# Fitting an antibody to a RidA family protein

A glutamate on one helix of this RidA family protein from Microbacteriaceae lay where loops from both chains of the starting antibody fragment met. A script made substitutions in that binder, each round building on the best design so far. All structures and binding effects here were computed, and none was tested experimentally.

Target: MTEIIRTPGQSSVLPGAVRAGNLILTSGAIGTSVFATLRTEERTPFPQQAAEALAEVIRHVEDAGGTKDTILRIEVFLASKDFYPAWNAEFQKVWPEPGPARSVAIVELANPAILIELHAVAVAAE

Starting design: VH: EVQLQQSGPELVKPGASVKISCKASGYTFTDYFMNWVKQSHGKSLEWIGNINPRFGTASYNQKFKGKATLTVDKSSTTAYMELRSLTSEDSAVYYCTRTERPNSSLDYWGQGTTLTVSS VL: DIVMTQSHKFMSTSVGDRVSITCKASQDVLYYLAWYQQKPGQSPKLLIYSASSRHTGVPDRFTGSGSGTDFTFTISSVQAEDLAVYYCQQSLYSERTFGGGTKLEIK

Structure prediction before any mutation:
């Protein structure tokens, strides 16, 4: 029936996005610099993680045939409520006018080095 | 060897449209985004937009929405940029240039296409 | 929009000198910064990507440094063929902007 397309992601085992017809779903995106710190006591500062993760989730959508303007929803996992103002500032740099639907949750992420993880639902651009 | 070969110079009248081509060779065309850049005399470089050749989907700098249209032909590994409703402000050299990812560097450039809009 | 500023439009130097060209971003672009060389009558050519990494075939005398908002491009020992305009460019969120360029003149 509908062809399922997988595009490369941040790791060899997870696609960046999965597309079926017009619908695009991304894997969780984290800051690209975080991968080097997962087994260390080093922590990439939150503003850098937020910018990297946002750039990556947008790239995953673009690789699958969408654009930043065809993103319908961004789901945001933050390691602490203290990061919300900095996250909101980064979001508004990309979408200064009404943009994707958004939800934010405070969660314990899979590794303490990860301060933010982003997920997007998008549609293909026409 | 990566090569981007652009179509030749264009001299056109105001109000017309023009379509500039960029023939790619030496790499897998659908694995890289194609970008277009404008260089006006006395001004810096301006990014116009890019196109994902796998899906034919384009993203544009807001300044160039409505002015530029980006397309590809996968069978000929050629990217196109159409500029419409030309004015003297559109006189410039236009480059095609590629990126591996949309946010990566512009690693190879075409030779440029000079567009002159003259009444 | 992220504005890229190269404060010097022109710089004059001599063969063998060290020269540094600066670029300032209006907001944090991390390491998503590239440097291009455009020789007279030629298209731009990528020299430095990711702020400090040399593109394939670029001589060791060309280096880049910096992150965030302040970036520097350095030619350690200028050669006659380095006569060109040098541009910085950010691409953090895929929409990219260029600096105004710095023309390096060789005495």
């Amino acid at each position: 029936m509908t062809e399922i397309i997988r595009t490369p992601g941040q790791s060899s085992v997870l696609p960046g996005a999965v597309r079926a017809g017009n619908l695009i779903l991304t894997s969780g995106a984290i800051g690209t610099s975080v991968f080097a710190t997962l087994r260390t006591e080093e922590r990439t500062p939150f503003p850098q993680q937020a910018a990297e993760a946002l750039a990556e989730v947008i790239r995953h959508v673009e690789d699958a045939g969408g654009t930043k303007d065809t993103i319908l929803r961004i789901e945001v996992f933050l390691a602490s409520k203290d990061f919300y103002p900095a996250w909101n500032a980064e979001f508004q740099k990309v979408w200064p006018e009404p943009g994707p639907a958004r939800s934010v949750a405070i969660v314990e992420l899979a590794n303490p080095a990860i301060l933010i993880e982003l997920h997007a639902v998008a549609v293909a651009a026409e | 060897e990566v090569q981007l070969q652009q179509s030749g110079p264009e001299l056109v009248k105001p109000g017309a449209s023009v379509k500039i081509s960029c023939k790619a060779s030496g790499y897998t065309f659908t694995d890289y985004f194609m970008n277009w850049v404008k260089q006006s005399h006395g001004k810096s470089l301006e990014w116009i937009g890019n196109i994902n050749p796998r899906f034919g989907t384009a993203s544009y700098n807001q300044k160039f929405k409505g002015k530029a249209t980006l397309t590809v032909d996968k069978s000929s590994t050629t990217a196109y940029m159409e500029l419409r409703s030309l004015t003297s402000e559109d006189s410039a050299v236009y480059y095609c240039t590629r990126t591996e990812r949309p946010n990566s560097s512009l690693d190879y450039w075409g030779q440029g296409t000079t567009l002159t809009v003259s009444s | 929009d992220i504005v890229m500023t190269q404060s010097h439009k022109f710089m004059s130097t001599s063969v063998g000198d060290r020269v540094s060209i600066t670029c300032k971003a209006s907001q944090d672009v991390l390491y998503y910064l590239a440097w291009y060389q455009q020789k007279p009558g030629q298209s731009p050519k990528l020299l430095i990507y990711s702020a400090s990494s040399r593109h394939t075939g670029v001589p060791d005398r060309f280096t880049g440094s910096g992150s965030g908002t302040d970036f520097t491009f350095t030619i350690s020992s200028v050669q006659a063929e380095d006569l060109a305009v040098y541009y910085c460019q950010q691409s953090l969120y895929s929409e990219r902007t260029f600096g105004g360029g710095t023309k390096l003149e060789i005495k």

H: and L: mark the binder's heavy and light chains, whose binding loops are the CDRs. Unprefixed residues, such as that glutamate, Glu62, are the target's. Numbering is sequential along each chain.

Round 1. Changing H:Arg101 to Asp and L:Leu30 to Ser made predicted binding much weaker. The CDR-H3 arginine had rested against Arg59 despite their like charges, and the CDR-L1 leucine against Gln48 and Ala51. An acid might seem a better neighbour for Arg59, but the variant could not be placed reliably, and neither substitution could be blamed alone.

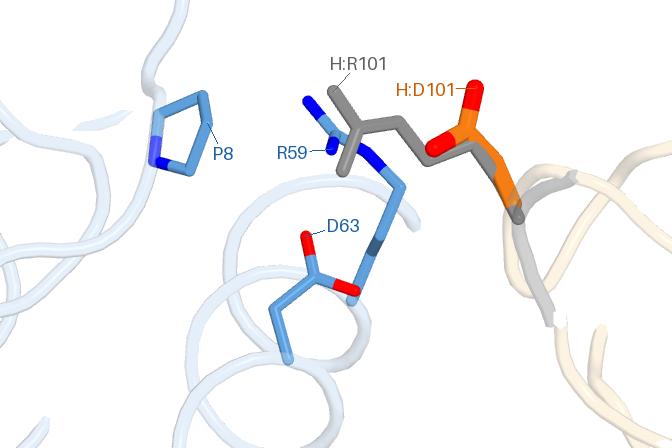
H:Arg101 to Asp, overlaid on the earlier pose near Pro8, Arg59 and Asp63, with the old side chain gray, the new one orange and target residues blue. The close-ups each come from a single predicted structure, whose polar contacts are dashed; the text counts only contacts that most of the models share.

Round 2. H:Pro102 to His with L:Tyr93 to Val was strongly disfavored by the calculation. The proline had touched Arg59 and Glu62, while the CDR-L3 tyrosine had covered Leu54, Ala55 and Val94 and hydrogen-bonded to Glu90. No dependable complex emerged. Valine may have been too short for that patch, or histidine may have disturbed CDR-H3.

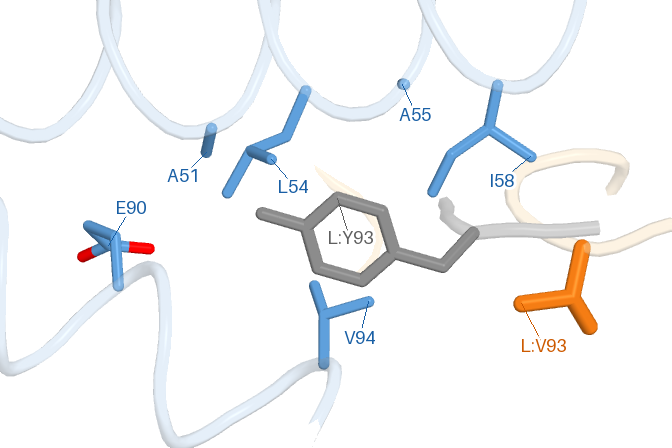
L:Tyr93 to Val near Leu54, Ala55, Glu90 and Val94.

Round 3. With H:Ser104 to Gly, L:Leu92 to Tyr and L:Tyr93 to Leu, predicted affinity rose, and all three were kept. Where L:Leu92 had only grazed Ala51 and Ala55, tyrosine lay against both and hydrogen-bonded to the Ala51 backbone. Small alanines plausibly left room for the ring. L:Leu93 retained Ala55 and Val94 but gave up Leu54 and Glu90. H:Gly104, like the serine, made no lasting contact, and H:Pro102 lost its packing. The gain belonged to the set as a whole.

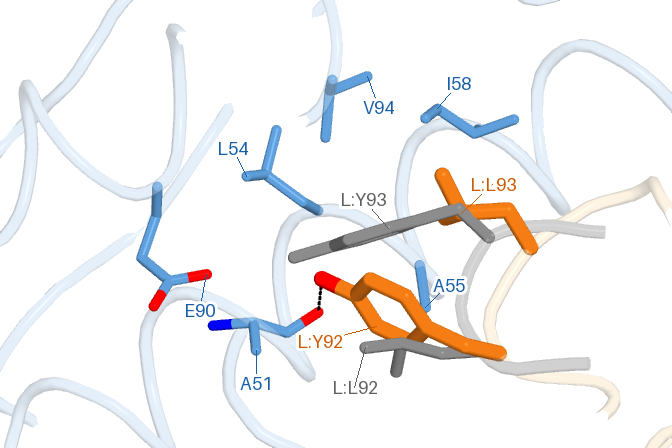
L:Tyr93 to Leu and L:Leu92 to Tyr near Ala51, Ala55, Glu90 and Val94.

Round 4. After H:Asn52 to Val and H:Thr57 to Trp, both in CDR-H2, the modelled interface deteriorated sharply. The asparagine had hydrogen-bonded to the backbone of Glu62 and Asp63, and the threonine had sat against Gly65 and Ala125. Valine's side chain cannot make such bonds, and tryptophan may have been too bulky, though the variant's position was too uncertain to tell.

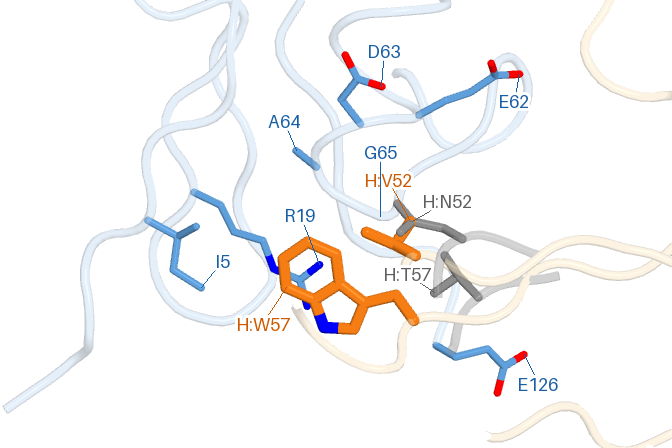
H:Thr57 to Trp and H:Asn52 to Val near Glu62, Asp63 and Gly65.

Round 5. H:Arg101 to Leu, L:Leu30 to Gly and L:Ser94 to His caused a steep fall in predicted affinity. In the best design so far, the arginine formed a salt bridge with Asp63 and a hydrogen bond to the Pro8 backbone. The leucine still met Gln48 and Ala51, and the serine hydrogen-bonded to Glu62. Losing any of these could explain why no convincing complex formed.

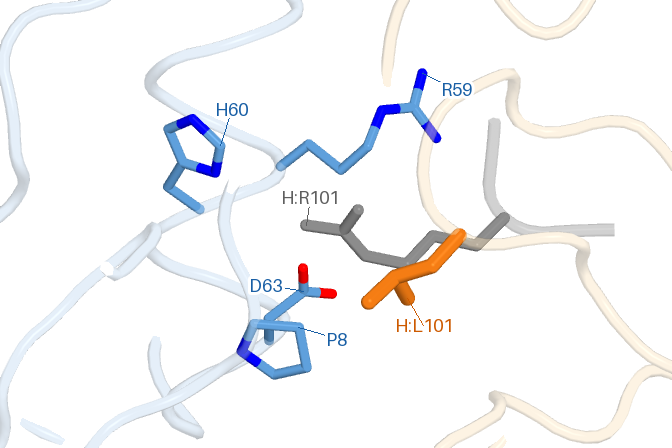
H:Arg101 to Leu near Pro8, Arg59, His60 and Asp63.

Round 6. Substituting H:Arg54 to Lys and L:Ser94 to Ala left predicted binding far weaker, with no trustworthy arrangement of the partners. The arginine had merely brushed Thr7 and Pro8, whereas the serine had bonded to Glu62. Removal of its hydroxyl seemed the likelier cause, although it was not tested alone.

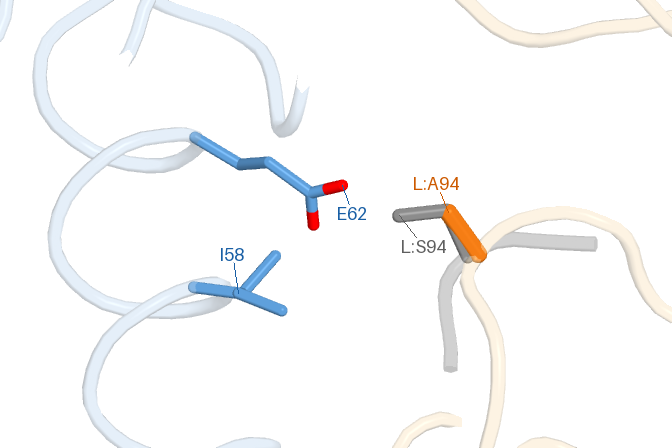
L:Ser94 to Ala near Ile58 and Glu62.

Round 7. H:Phe55 to Tyr and L:Tyr32 to Lys were heavily disfavored by the calculation. The CDR-H2 phenylalanine had nestled among Ile5, Arg19, Ala64 and Gly65, while the CDR-L1 tyrosine had skimmed Thr32, Glu52 and Ala55. The new contacts could not be established. An added hydroxyl may have fitted the phenylalanine's niche poorly, or lysine may have unsettled the light chain loop.

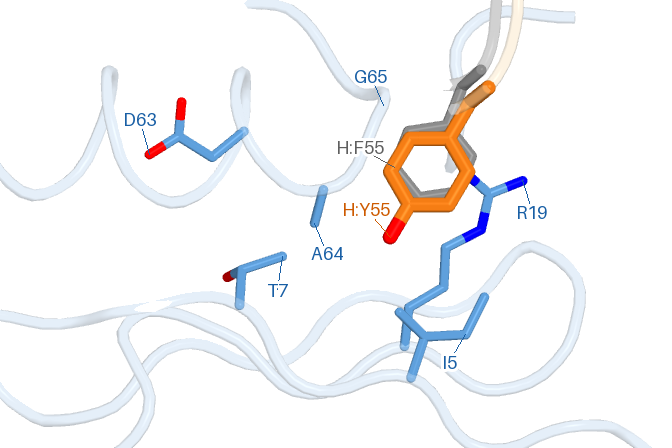
H:Phe55 to Tyr near Ile5, Arg19, Ala64 and Gly65.

Round 8. The single substitution H:Thr99 to Glu gave stronger predicted binding and was carried forward. Neither residue at this CDR-H3 position touched the target steadily, but L:Tyr32 now settled against Ala55. Direct contacts did not explain the gain, which may have come through loop shape.

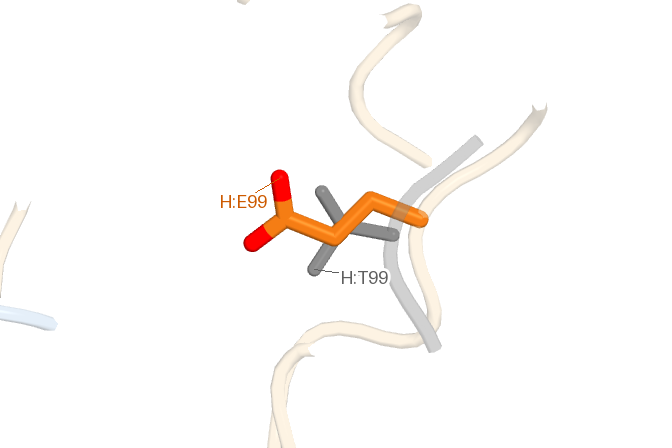
H:Thr99 to Glu, with no target residue close enough to draw.

Round 9. With H:Phe33 to Leu, H:Arg101 to Gly and L:Tyr32 to Glu, predicted affinity fell a long way. The CDR-H1 phenylalanine had lain against Glu62 and Asp63, the arginine had formed salt bridges with both, and the tyrosine had contacted Ala55. No reliable placement remained. Removing a positive charge and adding a negative one probably suited this acidic surface badly.

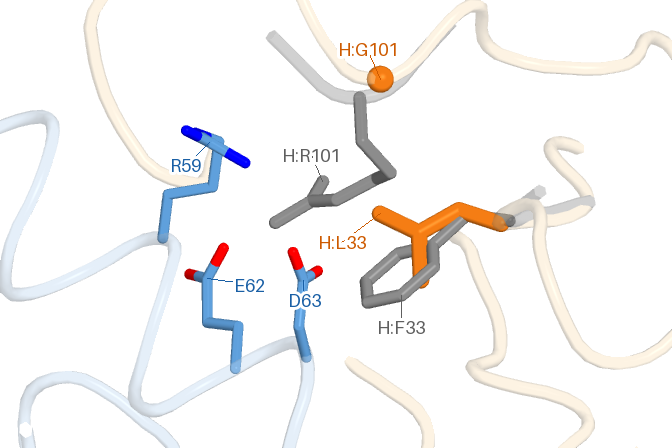
H:Arg101 to Gly and H:Phe33 to Leu, overlaid on the earlier pose near Arg59, Glu62 and Asp63.

Round 10. H:Phe33 to Lys, made alone, weakened predicted binding. Lysine traded the ring's packing against Glu62 and Asp63 for a salt bridge to Glu62. Meanwhile H:Arg101 lost its own bridge to Glu62, and H:Asn52 its bond to the Asp63 backbone. New contacts, H:Arg101 with Glu56 and L:Tyr32 with Arg59, did not compensate. The lysine apparently competed for an acid that already had a partner.

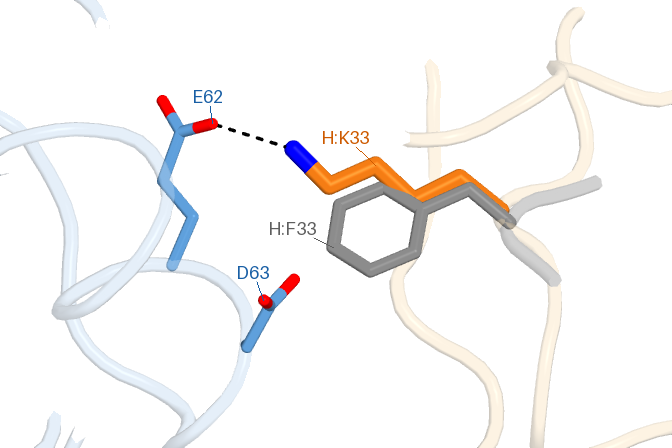
H:Phe33 to Lys near Glu62 and Asp63.

Round 11. H:Pro53 to Thr with H:Pro102 to Arg was favored by the calculation and became the best design so far. Neither H:Pro53 nor its replacement held any steady contact. H:Pro102 had lightly touched Glu56 and Arg59, and the arginine only grazed Arg59. The contacts offered no explanation, though replacing prolines may have let the loops relax.

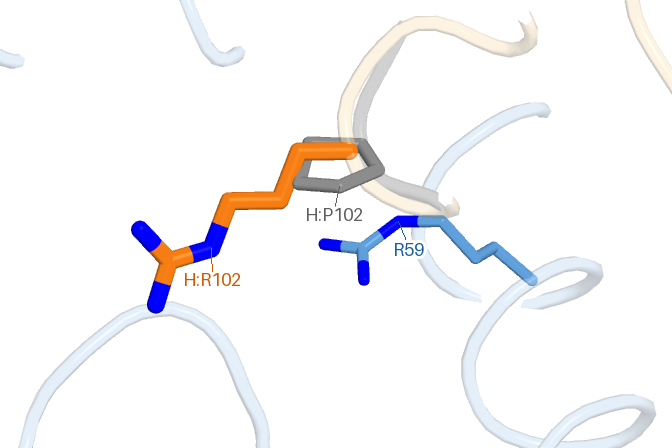
H:Pro102 to Arg near Arg59.

Round 12. Following H:Phe55 to Lys, L:Tyr31 to Lys and L:Tyr32 to Val, the modelled interface deteriorated severely and lost any well-defined geometry. Gone were the ring beside Ile5 and Arg19, the L:Tyr31 side chain that had hydrogen-bonded to Thr32 and Glu52, and the ring on Ala55. Arg19 may also have repelled H:Lys55.

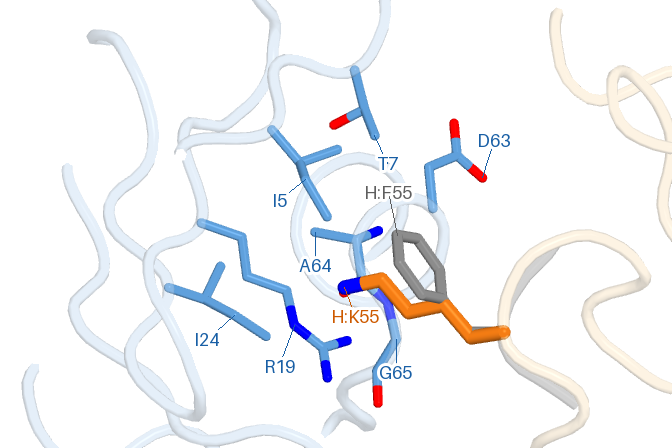
H:Phe55 to Lys, overlaid on the earlier pose near Ile5, Arg19, Ala64 and Gly65.

Round 13. H:Phe33 to Arg, H:Arg54 to Gln and H:Phe55 to Ser together gave much weaker predicted binding and no credible complex. H:Arg54 had only skirted Arg6 and Thr7, so the likelier losses were the phenylalanine rings, one over Glu62 and Asp63, the other in a niche that serine was probably too small to fill.

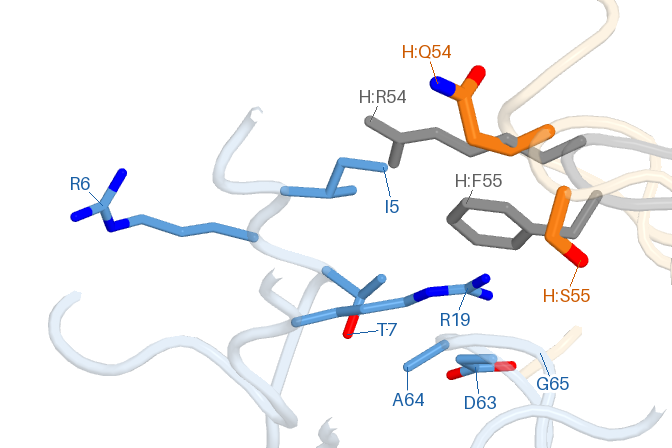
H:Phe55 to Ser and H:Arg54 to Gln near Ile5, Arg6, Thr7 and Arg19.

Round 14. On combining H:Phe55 to Asn, H:Arg102 to Leu and L:Tyr31 to Phe, predicted affinity fell sharply, and the binder's position became uncertain. The arginine had scarcely reached Arg59. More plausibly, polar asparagine could not replace the ring beside Ile5, or phenylalanine, lacking a hydroxyl, could not keep the bonds to Thr32 and Glu52.

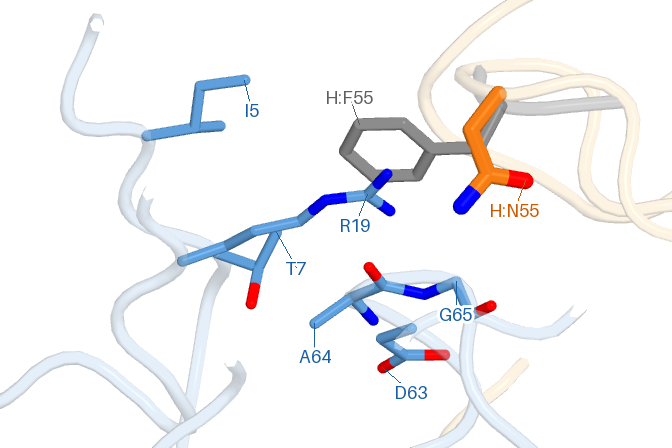
H:Phe55 to Asn, overlaid on the earlier pose near Ile5, Arg19, Ala64 and Gly65.

Round 15. H:Arg101 to Tyr, by itself, was strongly disfavored by the calculation. Arginine had lain along Arg59 and formed salt bridges with Glu62 and Asp63, whereas tyrosine only brushed Pro8 and Arg59. H:Arg102 gained a hydrogen bond to the Gly9 backbone, but L:Arg96 came close to the like-charged Arg59. This isolated change suggested that the position needed a long, positive side chain.

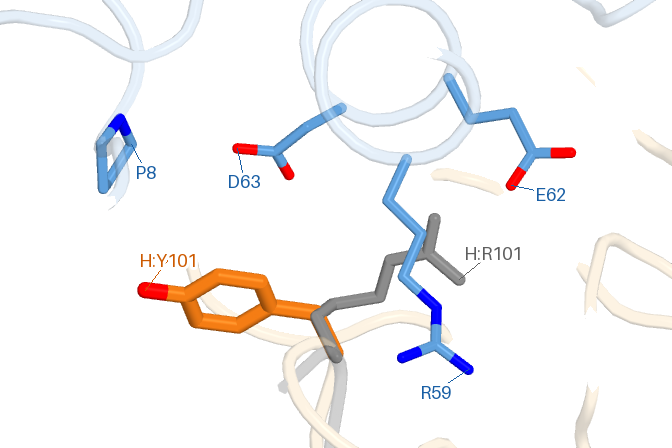
H:Arg101 to Tyr near Pro8, Arg59, Glu62 and Asp63.

The best design overall came from round 11, with far stronger predicted binding than the start. It carried H:Pro53 to Thr, H:Thr99 to Glu, H:Pro102 to Arg, H:Ser104 to Gly, L:Leu92 to Tyr and L:Tyr93 to Leu.

Final design: VH: EVQLQQSGPELVKPGASVKISCKASGYTFTDYFMNWVKQSHGKSLEWIGNINTRFGTASYNQKFKGKATLTVDKSSTTAYMELRSLTSEDSAVYYCTREERRNGSLDYWGQGTTLTVSS VL: DIVMTQSHKFMSTSVGDRVSITCKASQDVLYYLAWYQQKPGQSPKLLIYSASSRHTGVPDRFTGSGSGTDFTFTISSVQAEDLAVYYCQQSYLSERTFGGGTKLEIK

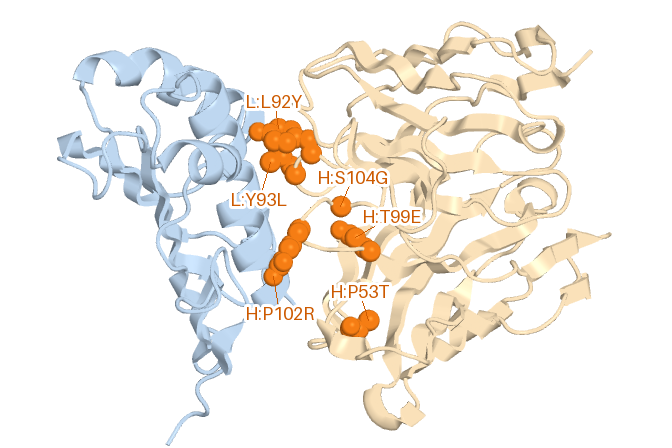
The final complex, with the target pale blue, the binder pale orange and side chains that differ from the start as orange spheres.

The predictions favored a binder that surrounded Glu62 and Asp63 with complementary chemistry: a positive charge from H:Arg101, an aromatic ring from H:Phe33, and hydrogen bonds from the small polar H:Asn52 and L:Ser94. Single substitutions supported the first two, while the remaining contacts were judged from combined changes. Nearby, the favored design kept H:Phe55 beside Ile5 and Arg19, compact H:Thr57 on Gly65, and L:Tyr31 bonded to Thr32 and Glu52. Leucines and tyrosines (L:Leu30, L:Tyr32, L:Tyr92 and L:Leu93) covered the nonpolar patch of Ala51, Ala55 and Val94.

The calculation disfavored every variant that replaced H:Arg101, H:Phe33 or H:Phe55, or removed the hydrogen-bonding groups of H:Asn52, L:Tyr31 or L:Ser94. Even a new salt bridge was unhelpful when it displaced existing contacts. Predicted gains came from leaving that core intact while reshaping the CDR-L3 packing and varying heavy chain loop positions that hardly touched the target.